# Designing an antibody Fv against HypA

The target is hydrogenase maturation factor HypA from Geosporobacter ferrireducens.

Target sequence: MHEVSITADLFEIIKENILLHNLSKISRVVLKIGEMTCLEESALRFSFEAFSKDTAVEGAALSIDRVKATARCDQCKNIYEISYFNKICPLCSSFSNDVITGYELYIDTLEGE

Starting Fv, numbered sequentially along each chain: VH: QVQLVQSGAEVKKPGSSVKVSCKASGGTISLFPLSWVRQAPGQGLEWMGWILPILDTANYAQKFQGRVIITADESSNTAYMELNSLKSEDTAVYYCAKPGRNRIIKNDYEEDYIKVIWGQGTMVTVSS VL: DIVLTQTPLSLPVSLGDQASISCRSSQSLNDDDEYNSLHWYLQKPGQSPKLLIYKVSNRASGVPDRFSGSGSGTDFTLKISRVEAEDLGVYFCSQGNHLYPITFGAGTKLELK

In silico complex, binder last:
Amino acid sequence: MHEVSITADLFEIIKENILLHNLSKISRVVLKIGEMTCLEESALRFSFEAFSKDTAVEGAALSIDRVKATARCDQCKNIYEISYFNKICPLCSSFSNDVITGYELYIDTLEGE
Amino acid sequence: QVQLVQSGAEVKKPGSSVKVSCKASGGTISLFPLSWVRQAPGQGLEWMGWILPILDTANYAQKFQGRVIITADESSNTAYMELNSLKSEDTAVYYCAKPGRNRIIKNDYEEDYIKVIWGQGTMVTVSS
Amino acid sequence: DIVLTQTPLSLPVSLGDQASISCRSSQSLNDDDEYNSLHWYLQKPGQSPKLLIYKVSNRASGVPDRFSGSGSGTDFTLKISRVEAEDLGVYFCSQGNHLYPITFGAGTKLELK
């Protein structure tokens, strides 16, 4: 499952930062997640909670900031919002695979003591 | 600490291909987009494309469509950029880059963080 | 594709001078677009590029406050209030997310007279 594998990788990063910054507890984690990643938020939150058990992350707030997917039209160069199902330019009806935003997947912020 | 270590310099003939590697240590390449950027001698920076390895999704600059292939091997924590049909104009230093450390707030104070990590660069020389 | 035009291409200075570098974008950009905005990089001789300013005016960590960015729409400016020897090198403006830039300007070489 993508969400479990992603959560495992996220926790590797969190553990590294706990050591580097000598953190004793994590109170908040902010993720940036692009709409084109198609990650299921409830599954990711469930996986995150499970991985957090008996760690410095247990009980931390998980804030997920979604990033709107946008593309640039190959024909008219208009920048417009897209979805997984609809990448058609509203001005000229062309299809685009030139995705500008929407594939973000990273930890933006770790907060703790 | 996250580091990106690239493969060594290469000398290539026109018409051939080059594949440059970029190995991460101290962090995974799976989650963050990893970019390839080149710089010809005495010239500016030129973006080539990026990959998000966990989703096996790559996007390429129009100039390089059809000539560049960006891939990743998550098990070896290594990304690759392959440039085909080499020309003398492709002589450049090739860089990989990825997001660096995330923002840290400890006891309500923001600590410094590095936003982008660059590899050391790989010189590719295309000569007849 | 978005074109970024930098002026000047070479900027000779004396130490202690104020320096100003311009970047013009072929498309309108703004500081509110976290994922499609204008950024500034410095590349010192023999080094990889380093992020200075992201989203028009925000200094990256460790960047001295003698560096400032400004602008809106298509016109953006990087200013150095008092040039120091460590500031010499080539400055690039860049478009995209500051974590994975898509387009770069041709660069402005800041060099001693």
């Amino acid at each position: 499952m993508h969400e479990v594998s992603i959560t495992a990788d996220l926790f590797e990063i969190i553990k590294e930062n706990i050591l580097l910054h000598n953190l004793s507890k994590i109170s908040r984690v902010v993720l940036k997640i692009g709409e084109m990643t198609c990650l299921e938020e409830s599954a990711l939150r469930f996986s995150f909670e499970a991985f957090s058990k008996d760690t410095a992350v247990e009980g931390a707030a998980l804030s997920i900031d979604r990033v709107k997917a946008t593309a640039r039209c190959d024909q008219c160069k208009n920048i417009y919002e897209i979805s997984y199902f609809n990448k058609i330019c509203p001005l000229c009806s062309s299809f685009s695979n030139d995705v500008i935003t929407g594939y973000e997947l990273y930890i933006d912020t770790l907060e703790g003591e | 600490q996250v580091q990106l270590v690239q493969s060594g310099a290469e000398v290539k003939k026109p018409g051939s291909s080059v594949k440059v590697s970029c190995k991460a240590s101290g962090g995974t390449i799976s989650l963050f987009p990893l970019s390839w950027v080149r710089q010809a001698p005495g010239q500016g920076l030129e973006w080539m494309g990026w990959i998000l390895p966990i989703l096996d999704t790559a996007n390429y600059a129009q100039k390089f469509q059809g000539r560049v292939i960006i891939t990743a091997d998550e098990s070896s924590n290594t990304a690759y950029m392959e440039l085909n049909s080499l020309k003398s104009e492709d002589t450049a230093v090739y860089y990989c880059a990825k997001p660096g450390r995330n923002r840290i707030i400890k006891n309500d104070y923001e600590e410094d963080y590095i936003k982008v990590i660059w590899g050391q660069g790989t010189m590719v020389t295309v000569s007849s | 594709d978005i074109v970024l035009t930098q002026t000047p291409l070479s900027l000779p200075v004396s130490l202690g001078d104020q320096a100003s570098i311009s970047c013009r974008s072929s498309q309108s950009l703004n500081d509110d677009d976290e994922y499609n905005s204008l950024h500034w990089y410095l590349q010192k001789p023999g080094q990889s590029p380093k992020l200075l300013i992201y989203k028009v005016s925000n200094r990256a960590s460790g960047v001295p406050d003698r560096f400032s960015g400004s602008g809106s729409g298509t016109d953006f400016t990087l200013k150095i209030s008092r040039v120091e020897a460590e500031d010499l090198g080539v400055y690039f403006c860049s478009q995209g997310n500051h974590l994975y830039p898509i387009t770069f300007g041709a660069g402005t070489k800041l060099e001693l007279k």

Every structure and binding outcome here is computed rather than measured.

## Round 1

Is the Fv predicted to bind better or worse after heavy-chain S30M/I104A and light-chain L99Y? Far worse, so the starting design remains the running best.

In CDR-H3, heavy-chain Ile104 packs against target Asn17, His21 and Leu110. The smaller alanine no longer reaches His21, which may be costly. Light-chain Tyr99 in CDR-L3 gains contacts, but the pose shifts and hydrogen bonds to the backbone of target Val99 and Asp108 disappear. Heavy-chain position 30 only grazes target Asp9 either way.

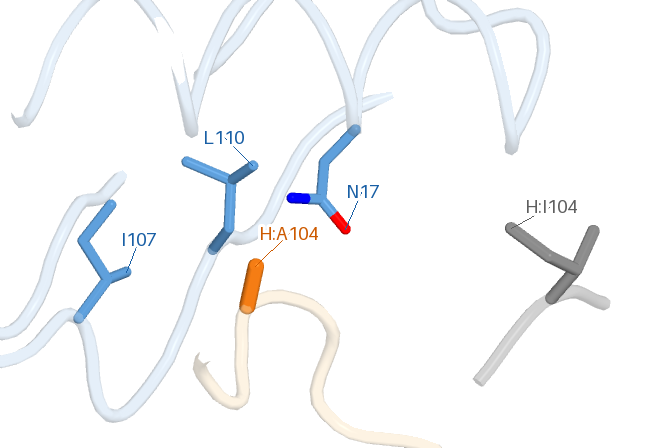
Heavy-chain I104A near target Asn17, Ile107 and Leu110, with the old binder laid onto the new pose (old side chain gray, new orange, target blue). Each close-up shows one of several predicted models, with close polar atoms joined by dashes; the text counts only contacts that most of the models share.

## Round 2

Would heavy-chain T28Y/I104N and light-chain Y35G change predicted binding relative to the running best? Yes, it becomes far weaker, and the mutations are discarded.

No reliable pose emerges, so explanations are tentative. Polar asparagine may be a poor substitute for heavy-chain Ile104 against target Leu110. Glycine removes the light-chain Tyr35 ring, which packed on target Val67 and Thr101 and hydrogen-bonded to Lys32. Heavy-chain Tyr28 adds bulk where threonine met target Asp9.

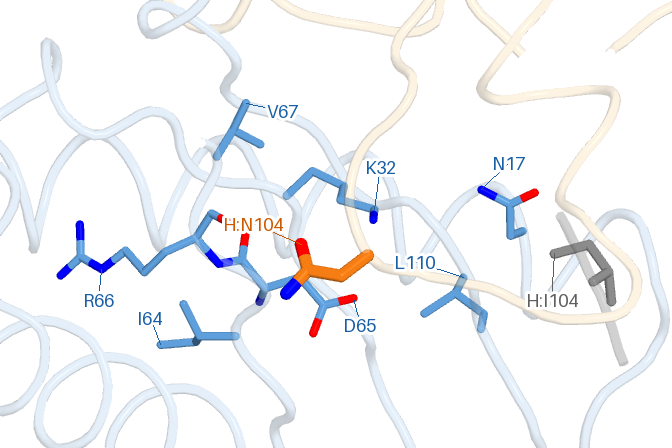
Heavy-chain I104N, with the variant laid onto the earlier pose and target residues including Asn17 and Leu110.

## Round 3

True or false: with heavy-chain P33H/R103K and light-chain L99P, the Fv is predicted to bind less well than the running best. False; it is expected to bind better and becomes the running best.

In CDR-H1, heavy-chain Pro33 only brushes target Tyr103, whereas histidine can donate a hydrogen bond and makes one to that residue's backbone. Light-chain Pro99 keeps contact with target Tyr106 and adds Glu104. These gains may outweigh heavy-chain position 103 losing its backbone bonds to target Asp108 and Leu110. The pose also shifts, and no single mutation can be credited.

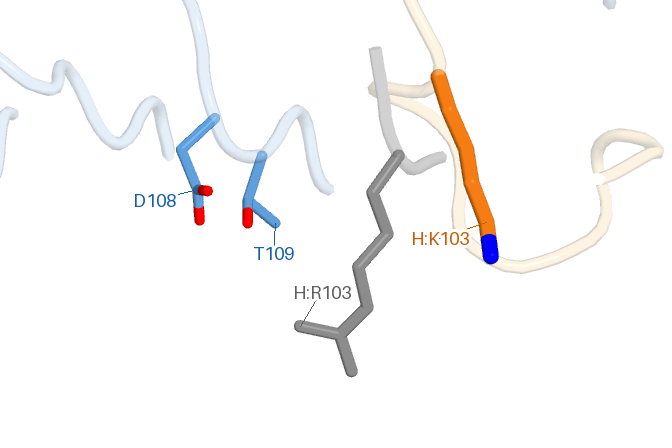
Heavy-chain R103K with target Asp108 and Thr109.

## Round 4

Would dropping heavy-chain I54V/T57Y/I105L from the panel mean missing a better binder? No, drop it; predicted binding declines.

In CDR-H2, shortening heavy-chain Ile54 to valine keeps contact with target Ile6 and adds Leu105, but loses Ser5 and a hydrogen bond to His2. Heavy-chain Tyr57 packs on target Tyr103 as threonine did, while heavy-chain Trp50 and light-chain Tyr100 lose that residue, perhaps crowded out. Heavy-chain Leu105 trades packing on target His21 and Leu110 for Thr109, Glu111 and a backbone bond to Leu110.

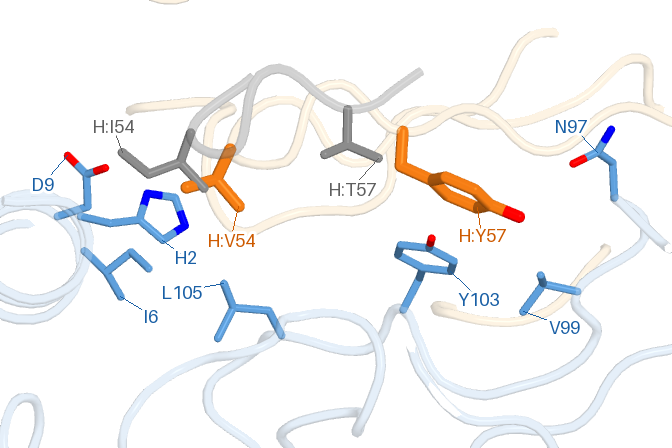
Heavy-chain I54V/T57Y with target residues including His2, Ile6, Tyr103 and Leu105.

## Round 5

Should we expect better or worse binding after heavy-chain I104M and light-chain Y35F/Y100N? Worse, apparently, so the running best stands.

Heavy-chain Ile104 lies against target Asn17 and the strand from Ile107 to Leu110, while flexible methionine makes only glancing contact. Light-chain Tyr100 packs and hydrogen-bonds around target Tyr103 and Glu104, but the shorter asparagine finds no steady partner. Light-chain Phe35 settles against target Tyr106, seemingly too little to compensate.

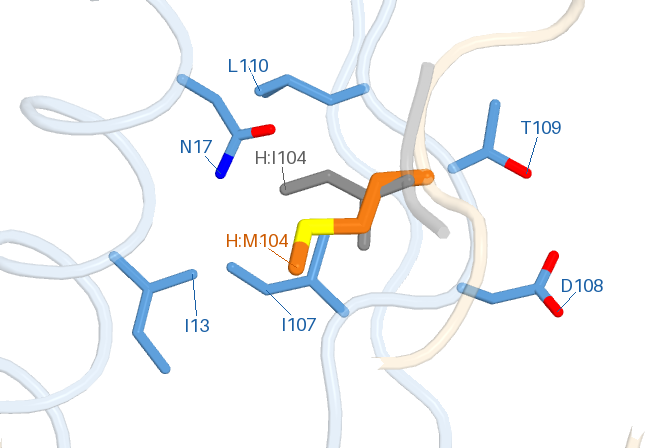
Heavy-chain I104M with target Ile13, Asn17 and Ile107 through Leu110.

## Round 6

Would heavy-chain T28I/F32Y/N102Y leave the modelled Fv binding any differently from the running best? Yes, more strongly, and it becomes the new running best.

Heavy-chain Asn102 only skims target Ile13. Tyrosine, with its ring and hydroxyl, both packs against and hydrogen-bonds to the target's helical Asn17 and His21. Heavy-chain positions 28 and 32, previously without steady contacts, now meet target Asp9 and Ile13, respectively. As the pose shifts, heavy-chain Arg101 forms a salt bridge with target Asp108, and heavy-chain Lys103 bonds to that residue's backbone. Any of these changes may contribute.

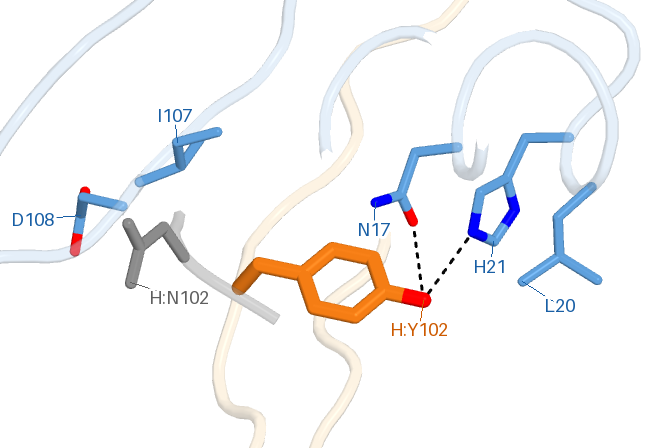
Heavy-chain N102Y near target Asn17, Leu20 and His21, with the old binder laid onto the new pose.

## Round 7

True or false: heavy-chain S30L/L31I and light-chain N36Q weaken predicted binding relative to the running best. True, so they are not kept.

Heavy-chain Ser30 hydrogen-bonds to target Asp9, which leucine's side chain cannot do. Heavy-chain Leu31 nestles among target Ile6, Asp9, Leu10, Ile13 and Leu105. Isoleucine, branching closer to the backbone, loses Ile6 and Leu105, suggesting that shape matters here. Light-chain position 36 stays peripheral.

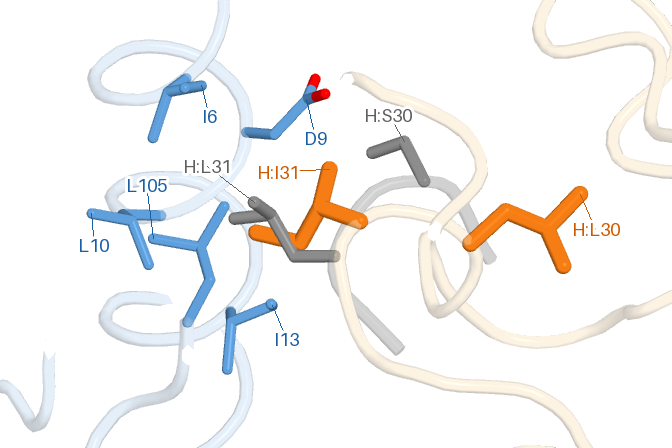
Heavy-chain S30L/L31I with target Ile6, Asp9, Leu10, Ile13 and Leu105.

## Round 8

If we passed over heavy-chain K103L/I105S and light-chain Y100K, would we miss a better binder? No; predicted binding falls sharply, and the running best stays.

Heavy-chain Lys103 and Ile105 pair with the target backbone at Asp108, Leu110 and Gly112, like a neighboring beta strand. Both replacements lose those bonds, the pose shifts, and the salt bridge to target Asp108 breaks. Side chains probably help hold this pairing in place, and serine lacks isoleucine's bulk and strand preference. Light-chain position 100 makes little contact either way.

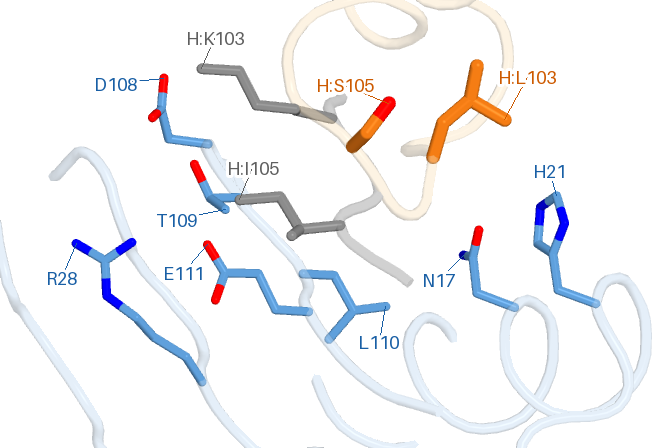
Heavy-chain K103L/I105S with target residues including Asn17 and Asp108 through Glu111.

## Round 9

Is binding predicted to be better or worse after heavy-chain R101I/Y102H/K106N? Neither; it should be similar, and the running best is retained.

Heavy-chain Ile101 gives up the salt bridge to target Asp108 but packs on Ile13, Asn17, Ile107 and Leu110. Heavy-chain His102 leaves the target helix and hydrogen-bonds to Asp108, so the neighbors roughly exchange roles, which may explain the tie. Heavy-chain Asn106 keeps contact with target Leu23 but loses Glu113 and lysine's bonds to the His21 and Asn22 backbone.

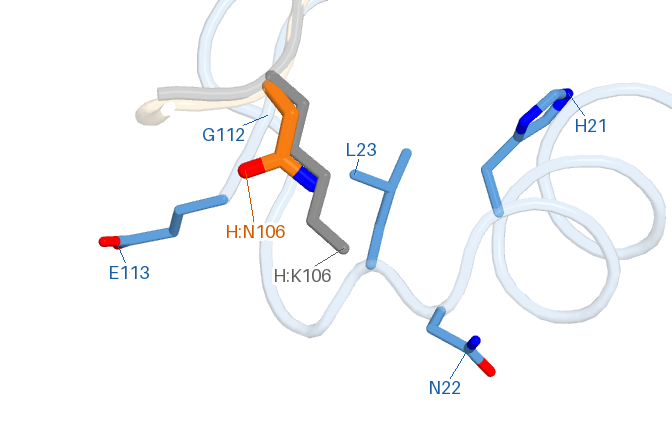
Heavy-chain K106N with target His21, Asn22, Leu23, Gly112 and Glu113.

## Round 10

Would heavy-chain W50I/L55T/N107Y make any difference to computed binding? Yes, it is much weaker than for the running best, which stays.

The complex cannot be placed with confidence, leaving only the old contacts as clues. Heavy-chain Trp50 packs on target Tyr103, and heavy-chain Leu55 on target His2, Thr37 and Leu105. Smaller residues may leave gaps at both CDR-H2 sites. Heavy-chain Asn107 pairs with the backbone of target Gly112, which tyrosine might disturb.

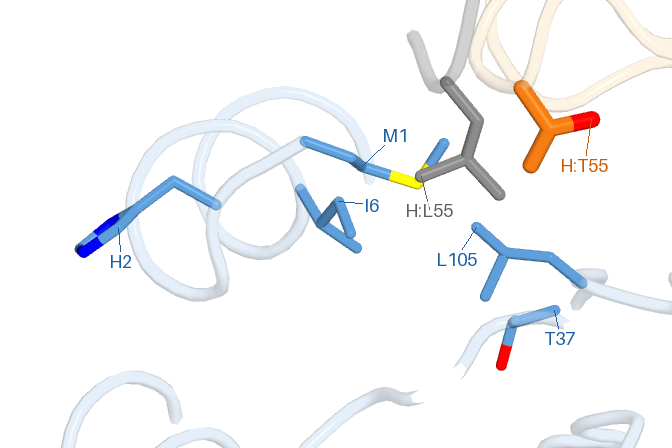
Heavy-chain L55T with target Met1, His2, Ile6, Thr37 and Leu105.

## Round 11

True or false: with heavy-chain H33Y/Y102F and light-chain Y100T, the Fv is expected to bind less well than the running best. True, and the set is left behind.

Lacking a hydroxyl, heavy-chain Phe102 loses the hydrogen bonds to target Asn17 and His21 and packs on Ile13, Asn17, Ile107 and Leu110. The salt bridge to target Asp108 also goes, with no replacement bond like that in round 9. These losses may outweigh heavy-chain Tyr33 bonding to the backbone of target Leu105 as well as Tyr103. Light-chain position 100 remains marginal.

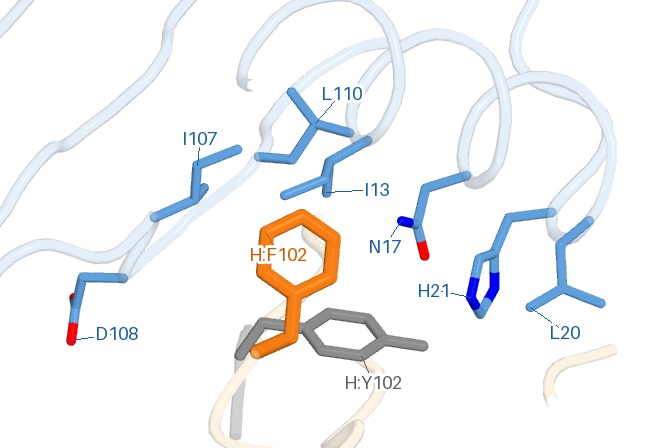
Heavy-chain Y102F with target residues including Ile13, Asn17, His21, Ile107 and Leu110.

## Round 12

Would leaving out heavy-chain H33F/K103R and light-chain N30L cost us a better binder? No, leave it out; predicted binding is far poorer.

Heavy-chain Phe33 packs on target Tyr103 but cannot supply histidine's hydrogen bond. Heavy-chain Arg103 loses the backbone pairing with target Asp108 and Leu110. Arginine made those bonds in the starting design, so the loss probably depends on its surroundings. Light-chain position 30 has no steady contact before or after.

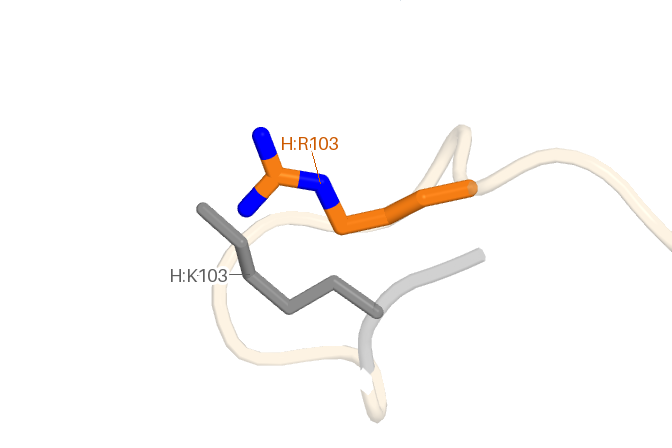
Heavy-chain K103R, with the old binder laid onto the new pose and no target residue close enough to draw.

## Round 13

Does the modelled Fv bind better or worse after heavy-chain S30H/L31Y/I104V? Much worse, so the running best holds.

Heavy-chain His30 loses serine's bond to target Asp9. Heavy-chain Tyr31 bonds to that aspartate instead, but abandons target Ile6, Leu10, Ile13 and Leu105, perhaps because it is too large for this hydrophobic patch. Heavy-chain Val104, shorter than isoleucine, keeps target His21 but loses Leu110.

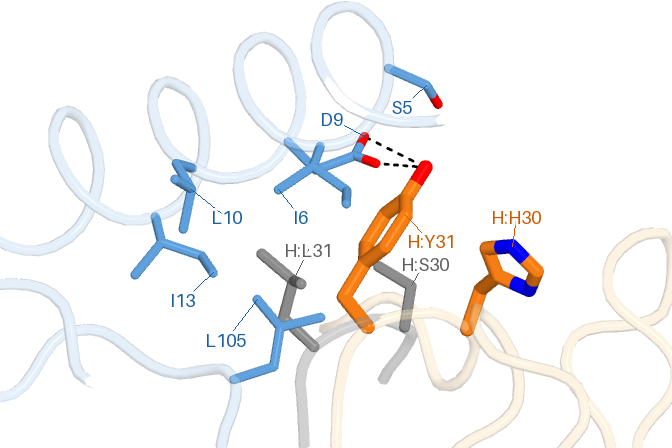
Heavy-chain S30H/L31Y with target Ser5, Ile6, Asp9, Leu10, Ile13 and Leu105.

## Round 14

Would heavy-chain S30R/W50M/I104N alter predicted binding relative to the running best? Yes, it weakens greatly, and the mutations are discarded.

No dependable pose is found. The mutations replace the serine bonded to target Asp9, the aromatic ring against target Tyr103, and the hydrophobic side chain against target His21 and Leu110. Any of these changes could be responsible.

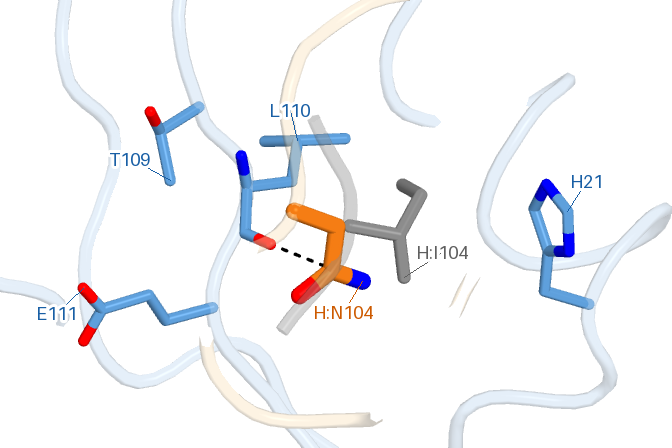
Heavy-chain I104N with target His21, Thr109, Leu110 and Glu111.

## What the predictions favor

The best design overall comes from round 6 and carries heavy-chain T28I/F32Y/P33H/N102Y/R103K and light-chain L99P. It has a confidently modelled interface and is predicted to bind far better than the start.

Final sequence: VH: QVQLVQSGAEVKKPGSSVKVSCKASGGIISLYHLSWVRQAPGQGLEWMGWILPILDTANYAQKFQGRVIITADESSNTAYMELNSLKSEDTAVYYCAKPGRYKIIKNDYEEDYIKVIWGQGTMVTVSS VL: DIVLTQTPLSLPVSLGDQASISCRSSQSLNDDDEYNSLHWYLQKPGQSPKLLIYKVSNRASGVPDRFSGSGSGTDFTLKISRVEAEDLGVYFCSQGNHPYPITFGAGTKLELK

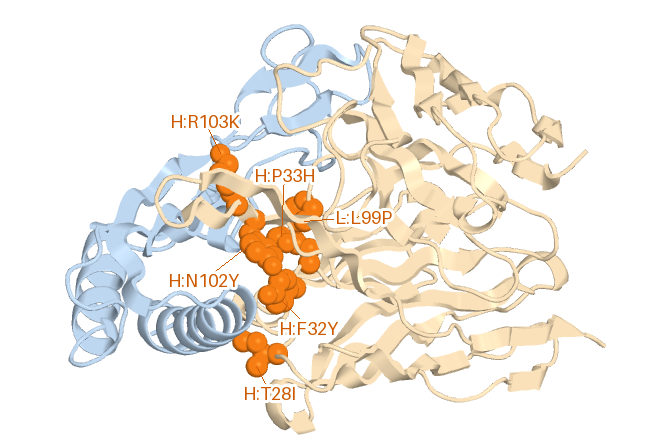
The final complex, with the target pale blue, the binder pale orange and side chains that differ from the start as orange spheres.

Because mutations always come in sets, preferences at single positions are inferences.

Along target Asp108 to Gly112, the predictions favor backbone pairing with CDR-H3, supported by heavy-chain Lys103, Ile104 and Ile105. Nearby, they favor polar partners: heavy-chain Tyr102 for target Asn17 and His21, and heavy-chain Arg101 for target Asp108. Hydrophobic Ile101 with His102, tested alongside Asn106, does about as well.

At the target's first helix, they favor a small hydrogen-bond donor at heavy-chain position 30 and leucine at 31, flanked by Ile28 and Tyr32. Around target Tyr103, they favor heavy-chain His33 bonding to the backbone and the broad ring of heavy-chain Trp50.

They argue against replacing heavy-chain Ser30, Leu31, Trp50 or Ile104, since every set that does so is predicted to bind worse, even when the replacement is chemically similar.